Mutating a 76-residue minibinder against an Exiguobacterium DUF2691 family protein

The target is a DUF2691 family protein from Exiguobacterium.

Target sequence: MIFRVETFYENGMTPSNEGGVLLRRGLRFTIPNQYGQFLKAILSPIPLDSYQWNVVDEESYIVKDGQLDRLLFPESTVIDGHQFAELLTQHEHYLIFVDIKAFHSNMSSEIVTYEDFLHSTCEFALLVIDSQDVTIYCKDPQMLNSLYENAFLHEFEEIAYITSHNDSMTRLSCW

Starting binder: STILEEISRAIARAGTTEEILDLARYMISEIKGSPEPDKAGFSALISQSRKRISALGLNKELFKPYKVELMLLIPD

In silico complex, binder last:
């Protein structure tokens, strides 16, 4: 039990002076340009019903009978976690642009940069850009590790942690 | 130089929404006319177009339908 947590902190043999346990901001990887249930797959480690979900109206679709149907997120709104979990499991989808954020209680002010994210009440942010480029920011290091391992289990490609050294995302936005 | 390189240079020089939309329409025509389009190459050009629109504050709403069509033409 405690050894798993300390093994995480002991990666590299001992804690280092290079910024501690929270050097990892997030995760990026590539998903295939296909119809599927990729949001369900990506988010499977997250207890979805424990959060409120801010969704931005964007260009992703429900797929029915091999064809694009209605928008997956037709308006910018907050969805409770139970509804959100049902939405992810009902139908295949085609993701083009996705912008979703998870909160425990109240949604904080507008989040534009990583610094805004860090100082907000938002715990988790997910962007899908151009159907394939997934970017995740996550404050909980154990959840981030679970998302990382899950990405490997689903065989997503180009999986990497995001750190202060490699983060090129100037805005947490699809645009 | 290849057609992809020519389109890339044109995107980099585009200054208006209509120039980007014209390039998107041209890419759609090129993909449809090719028996085996370079999917990775066109995917990179689509990303470049989005970044150009964002950098110049152009009309992303007019671009979105072309983005949808382009992505559907290059499935994995």
């Amino acid at each position: 039990m405690i050894f798993r947590v300390e093994t995480f902190y002991e990666n590299g043999m001992t804690p280092s002076n290079e910024g501690g346990v929270l050097l990892r901001r997030g995760l990026r990887f590539t998903i295939p340009n296909q119809y599927g249930q990729f949001l369900k797959a990506i988010l499977s480690p997250i207890p979805l019903d424990s959060y409120q979900w801010n969704v931005v109206d964007e260009e992703s679709y429900i797929v029915k009978d091999g064809q694009l149907d209605r928008l997956l997120f037709p308006e910018s709104t907050v969805i409770d976690g139970h509804q959100f979990a049902e939405l992810l499991t009902q139908h295949e989808h085609y993701l083009i642009f996705v912008d979703i954020k998870a909160f425990h209680s109240n949604m904080s002010s507008e989040i534009v940069t990583y610094e805004d994210f860090l100082h907000s009440t938002c715990e988790f942010a997910l962007l899908v850009i151009d159907s394939q480029d997934v970017t995740i920011y996550c404050k909980d290091p154990q959840m981030l590790n679970s998302l990382y391992e899950n990405a490997f289990l689903h065989e997503f490609e180009e999986i990497a942690y995001i750190t202060s050294h490699n983060d090129s995302m100037t805005r947490l936005s699809c645009w | 130089s290849t057609i992809l390189e020519e389109i890339s240079r044109a995107i980099a020089r585009a200054g208006t929404t209509e120039e980007i939309l014209d390039l998107a329409r041209y890419m759609i025509s090129e993909i449809k006319g090719s028996p085996e389009p370079d999917k990775a190459g066109f995917s990179a050009l689509i990303s470049q177009s989005r970044k150009r629109i964002s950098a110049l504050g152009l009309n992303k709403e007019l671009f979105k339908p072309y983005k949808v069509e382009l992505m559907l033409l290059i499935p994995d």

All structures and binding effects here are predicted rather than measured, so they may be mistaken.

1. Following K64D, the target is predicted to be bound far less well than by the starting binder, which remains the working design. Lys64, on binder helix 4, lies against the target's Glu59 and Trp175. With aspartate there, the binder has no reliable placement, so there are no new contacts to inspect. The likely trouble is that a short, negative side chain both gives up lysine's reach toward the tryptophan and repels the glutamate.

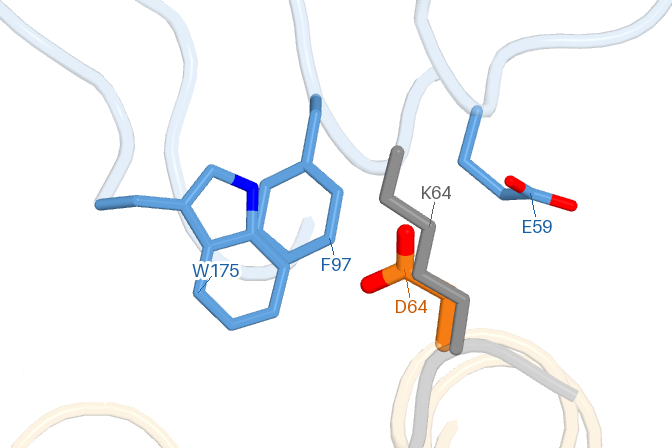
K64D, overlaid on the earlier design's pose, with the old side chain in gray, the new one in orange, and target residues Glu59, Phe97 and Trp175 in blue. Throughout, dashed lines are the polar contacts of just the one model drawn; some don't hold up in repeat predictions, and the text doesn't count them.

2. For the S54H variant, predicted affinity falls relative to the working design, so the mutation is dropped. Ser54, on binder helix 3, touches the target's Trp175 and hydrogen bonds to its backbone. The histidine variant cannot be positioned with confidence. A small hydroxyl can approach a backbone closely, and an imidazole ring probably cannot do the same job in the same space.

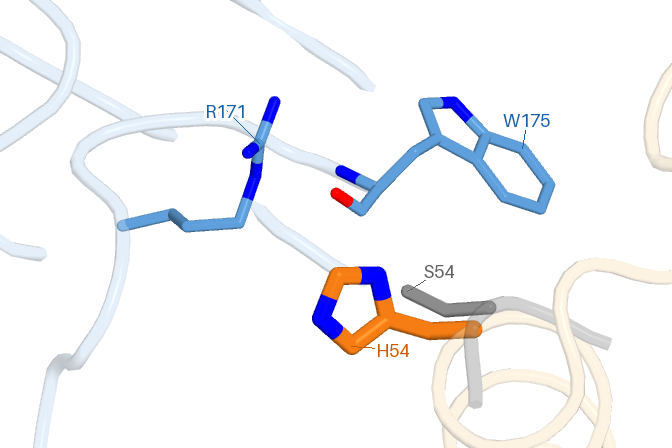
S54H beside target residues Arg171 and Trp175.

3. Relative to the working design, K60R/K64G makes the modelled interaction weaker, and neither mutation is kept. Both lysines sit on binder helix 4 and rest on the target's Trp175, with Lys64 also reaching the target's Glu59. How the variant sits is uncertain. Arginine preserves length and charge, whereas glycine removes a side chain and tends to loosen a helix. That makes glycine the likelier cause, though this pair alone cannot show it.

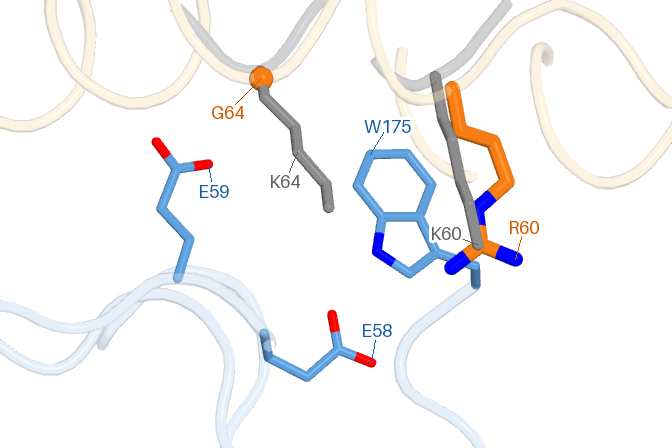
K60R/K64G with target residues Glu58, Glu59 and Trp175.

4. In terms of predicted binding, K64F/D76E makes the binder far inferior to the working design, which stays as it is. Asp76, in the binder's terminal loop, touches the target's Pro32 and Asn33 and hydrogen bonds to its Asn33 backbone and Gln132. No dependable complex emerges for the variant. Glutamate's extra carbon could disturb that geometry, while phenylalanine at binder position 64 puts a rigid, uncharged ring where lysine lay beside the target's Glu59. Either or both could be responsible.

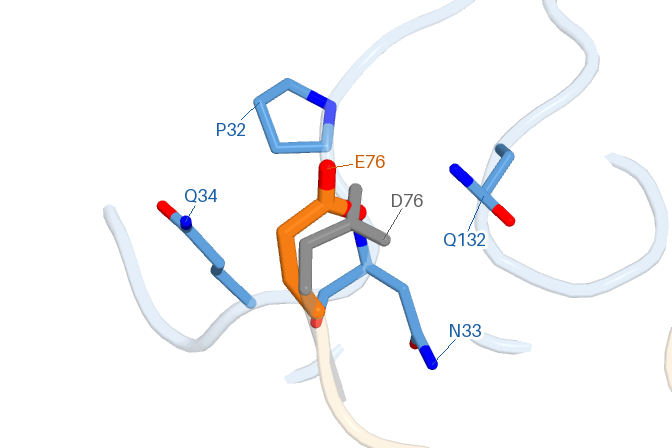
D76E near target residues Pro32, Asn33, Gln34 and Gln132.

5. The S43T/R50I variant is assessed next, and its computed binding is much weaker than that of the working design, so it is discarded. Both sites are on binder helix 3. Ser43 only grazes the target's Gln132, but Arg50 lies against the target's Phe97, Ile129, Asp130 and Trp175 and forms a salt bridge with that aspartate. The variant's contacts are unresolved. Isoleucine has neither arginine's reach nor its charge, making it the more plausible culprit, although the two mutations are not separated.

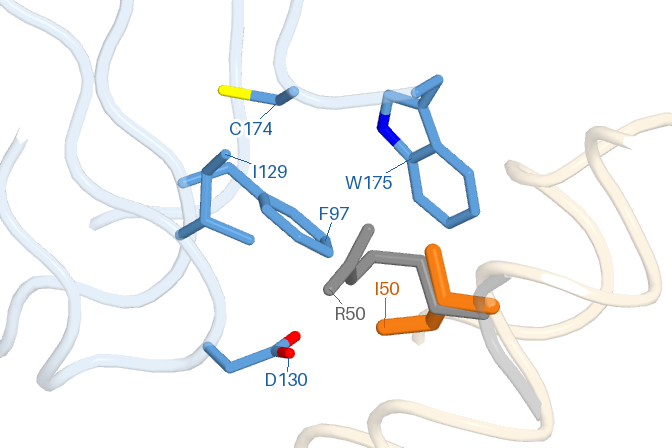
R50I, overlaid on the earlier design's pose, among target residues Phe97, Ile129, Asp130, Cys174 and Trp175.

6. For this binder, S54F is predicted to hinder binding severely, and serine stays. Phenylalanine has no side-chain group that could replace the hydrogen bond to the backbone of the target's Trp175, and the variant finds no convincing fit. With histidine also unfavorable, the inference is that binder position 54 suits something small and polar.

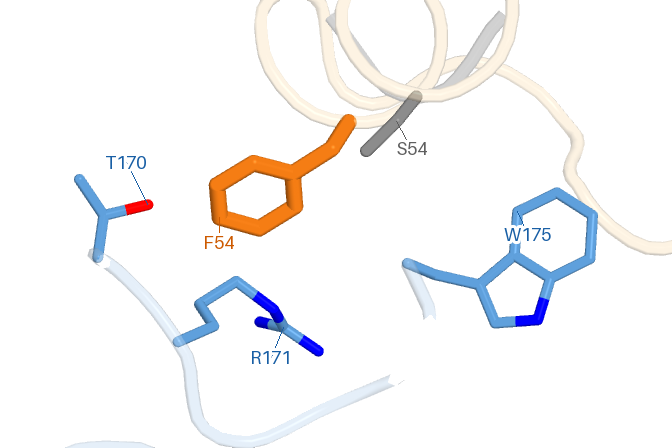
S54F near target residues Thr170, Arg171 and Trp175.

7. Following K64G alone, the target is expected to be bound far more weakly than by the working design, so lysine is retained. Glycine leaves no side chain to lie against the target's Glu59 and Trp175, and the binding arrangement becomes uncertain. This shows that the glycine of step 3 is damaging by itself. The loss there is milder, which hints that the binder's Arg60 partly compensates, though no contacts are available to explain how.

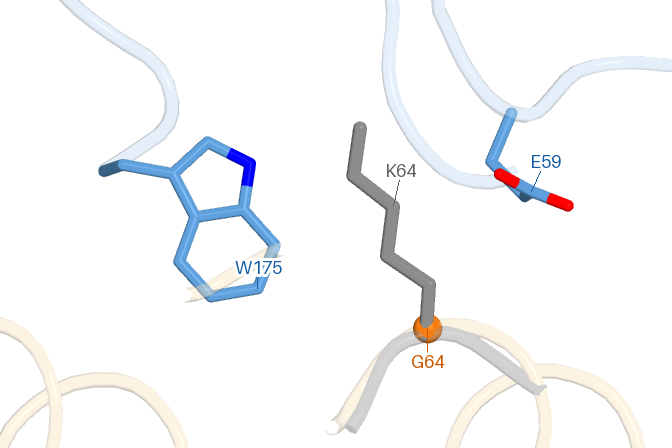
K64G, overlaid on the earlier design's pose, with target residues Glu59 and Trp175.

8. For the R50W variant, computed affinity falls sharply relative to the working design, and the mutation is rejected. Tryptophan might seem a good match for the target's Phe97, Ile129 and Trp175, which surround the binder's Arg50, yet it yields no trustworthy placement. Presumably a broad, rigid ring cannot follow the path of arginine's flexible chain, and it offers no charge to the target's Asp130.

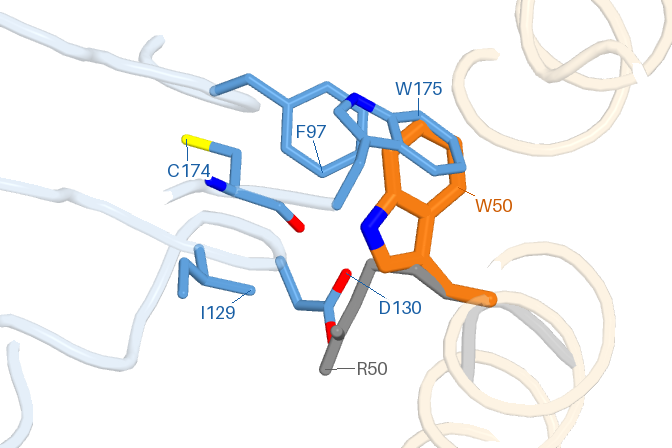
R50W, overlaid on the earlier design's pose, among target residues Phe97, Ile129, Asp130, Cys174 and Trp175.

9. Relative to the working design, K60Q/K67Q weakens the predicted interaction and is not carried forward. On binder helix 4, Lys60 touches the target's Trp175, while Lys67 lies against the target's Ile96, Phe97 and Asp130 and forms a salt bridge with the aspartate. The glutamines remove positive charge while leaving fairly long polar groups next to hydrophobic target residues. That may be a poor trade, but with no reliable structure for the variant, the loss cannot be pinned on either site or on any one contact.

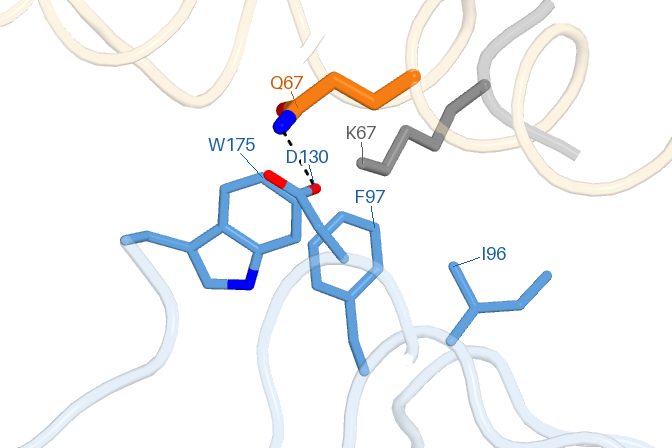
K67Q with target residues Ile96, Phe97, Asp130 and Trp175.

10. In terms of binding the target, R50H/I53Y is predicted to leave the binder inferior to the working design, so both mutations are dropped. Ile53 sits about a turn from Arg50 on binder helix 3, and both touch the target's Trp175. Where the replacements end up is unclear. Histidine, shorter and mostly neutral, is probably a poor partner for the target's Asp130, and tyrosine may crowd the tryptophan. Their separate effects are unknown.

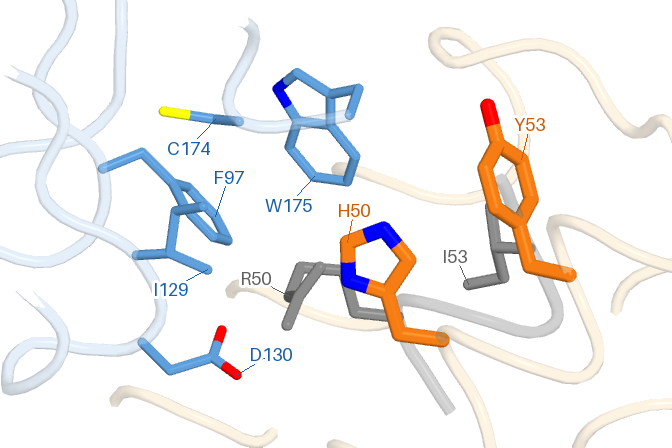
R50H/I53Y among target residues Phe97, Ile129, Asp130, Cys174 and Trp175.

11. The variant assessed here is S43R, and its predicted binding is stronger than that of the working design, which it replaces. Where serine on binder helix 3 hardly reaches the target's Gln132, arginine lies against it and hydrogen bonds to it. A long side chain tipped with hydrogen bond donors seems well suited to spanning the gap to that amide. The gain apparently outweighs a lost contact between the binder's Val68 and the target's Tyr61.

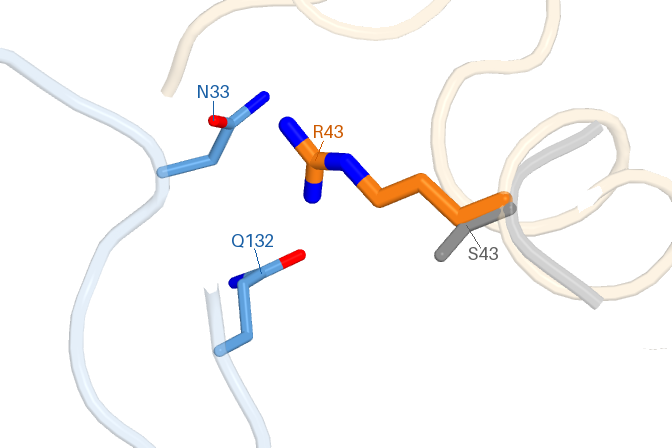
S43R beside target residues Asn33 and Gln132.

12. For this binder, R50L/P75T greatly hinders modelled binding, so the working design keeps only S43R. Pro75, in the binder's terminal loop, merely brushes the target's Asn33, so it has little direct contact to lose. Leucine at binder position 50 is hydrophobic but cannot form the salt bridge with the target's Asp130. The variant has no well-defined placement. The result resembles the earlier losses of Arg50, although a contribution from the threonine cannot be excluded.

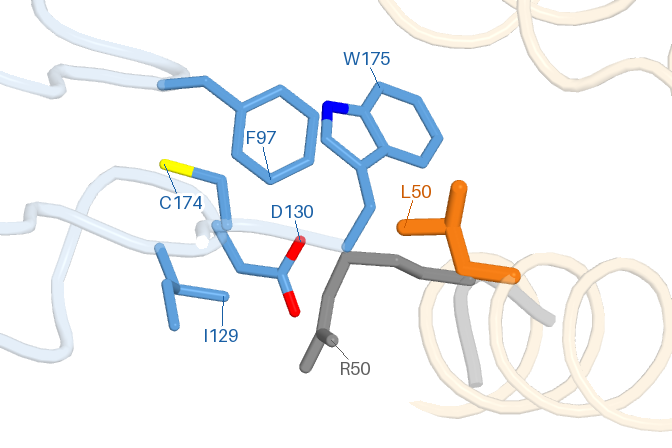
R50L among target residues Phe97, Ile129, Asp130, Cys174 and Trp175.

13. Following I74T/P75R, the target is predicted to be bound better than by the working design, and both mutations join S43R. At the end of binder helix 4, Thr74 keeps the backbone hydrogen bond that isoleucine makes to the target's Asn33. Arg75, unlike proline, reaches the target's Tyr35 and Tyr94, lying against both and hydrogen bonding to Tyr35. Arginine suits tyrosines because it can lie along a ring and also donate to a hydroxyl. Elsewhere, the binder's Arg43 gains contact with the target's Asn33, its Val68 regains the target's Tyr61, and its Met71 backbone bonds to the target's Tyr94. In exchange, the binder's Ser54 stops packing against the target's Trp175, as does its Asp76 against the target's Pro32 and Asn33. The tyrosine contacts are an appealing explanation, but neither mutation is tested alone.

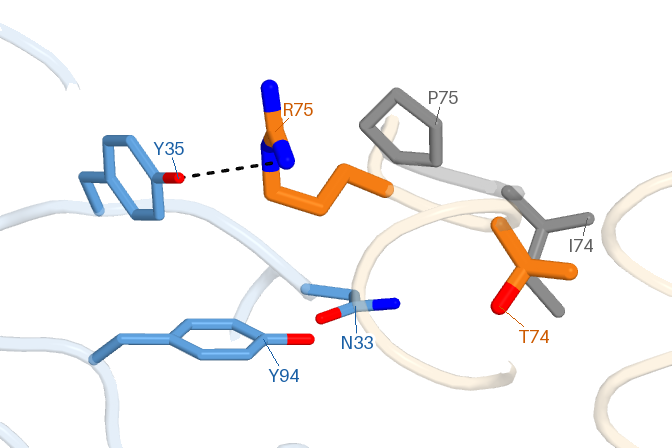
I74T/P75R with target residues Asn33, Tyr35 and Tyr94.

14. For the M71I variant, predicted affinity drops steeply relative to the working design, so methionine stays on binder helix 4. Isoleucine keeps the backbone hydrogen bonds to the target's Asn33 and Tyr94, still rests on that tyrosine, and adds contact with the target's Asp130. The binder's Arg75 also picks up the target's Gln34. The losses are on binder helix 3, where Ser47 gives up a hydrogen bond to the target's Asp130, and Arg43 and Ile53 lose touch with the target's Asn33 and Trp175, respectively. A side chain branched close to the backbone may nudge the neighboring helix out of position, but the contacts do not fully explain so large a drop.

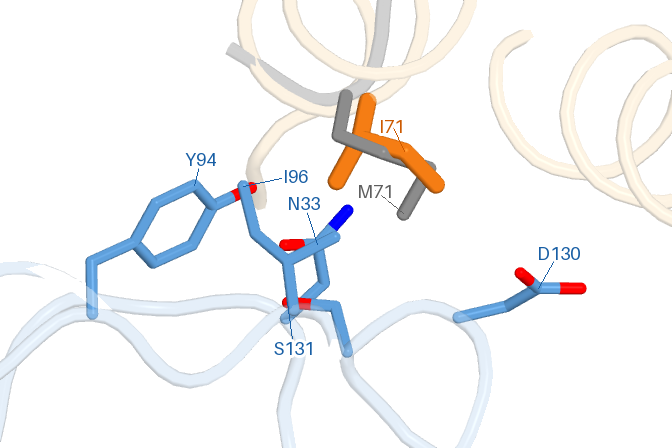
M71I among target residues Asn33, Tyr94, Ile96, Asp130 and Ser131.

15. Relative to the working design, R50Y makes the computed interaction weaker and is set aside. This time the new contacts can be read. Tyrosine still lies against the target's Phe97 and Trp175 but loses its Ile129 and Asp130, salt bridge included, and the binder's Ile53 comes away from the tryptophan. Aromatic packing therefore seems to cover only part of what arginine does here.

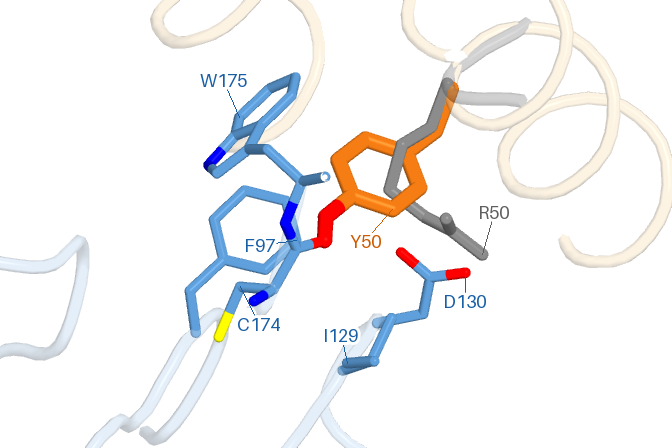
R50Y among target residues Phe97, Ile129, Asp130, Cys174 and Trp175.

16. For this binder, K67A is predicted to help binding, and it enters the working design. Alanine keeps contact with the target's Phe97 but gives up its Ile96 and the salt bridge to its Asp130. Meanwhile, the binder's Arg50 gains a hydrogen bond to the backbone of the target's Cys174, its Met71 reaches the target's Asp130, and its Ser54 settles back against the target's Trp175, although its Arg43 leaves the target's Asn33. Perhaps lysine crowds a site where the binder's Arg50 already pairs with the aspartate, and a small, helix-favoring residue lets the neighbors fit better. The glutamine of step 9 would free less room, and it comes with a second mutation.

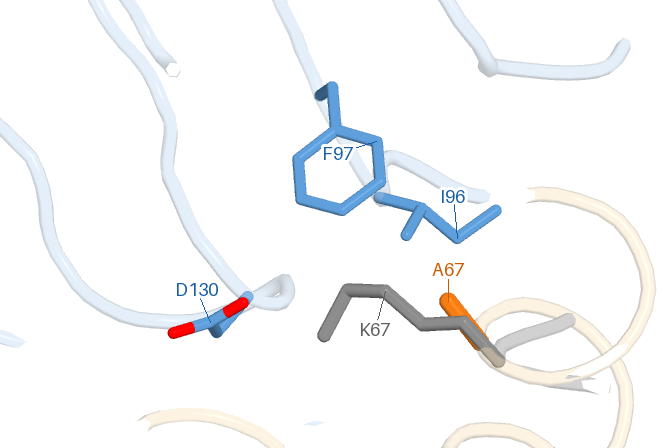
K67A beside target residues Ile96, Phe97 and Asp130.

The best design overall carries S43R/K67A/I74T/P75R. It is predicted to bind far better than the starting binder, and its interface is modelled with confidence.

Final binder: STILEEISRAIARAGTTEEILDLARYMISEIKGSPEPDKAGFRALISQSRKRISALGLNKELFKPYAVELMLLTRD

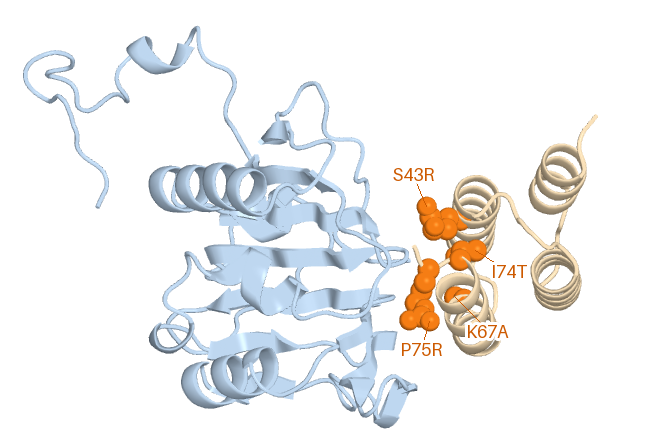
The whole final complex, with the target in pale blue, the binder in pale orange, and the side chains that differ from the start as orange spheres.

The predictions favor a binder whose helices 3 and 4 enclose the target's Trp175 and cover its Phe97 and Asp130. On helix 3, position 50 is best served by arginine, which supplies both packing and a salt bridge; every variant replacing it fares worse. Position 54 favors a small hydrogen-bonding residue such as serine over a ring, and position 43 a long donor that reaches the target's Gln132. The binder's Ser47 bonds to the target's Asp130, while its Ile53, Lys60 and Phe63 complete the wall around the tryptophan.

On binder helix 4, position 64 favors lysine, which in the final model also forms a salt bridge with the target's Glu58. Aspartate and glycine are best avoided there, and phenylalanine is suspect. Position 67 does better with alanine than with lysine, so not every salt bridge is worth keeping. Position 71 favors flexible methionine over branched isoleucine, and the binder's Val68 and Leu72 offer hydrophobic surface to the target's Tyr61, Ile96, Tyr35 and Tyr94. At the binder's tail, the predictions favor Thr74 and Arg75 together, with the arginine against the target's Tyr35 and Tyr94 and the backbone hydrogen bonds to the target's Asn33 left intact.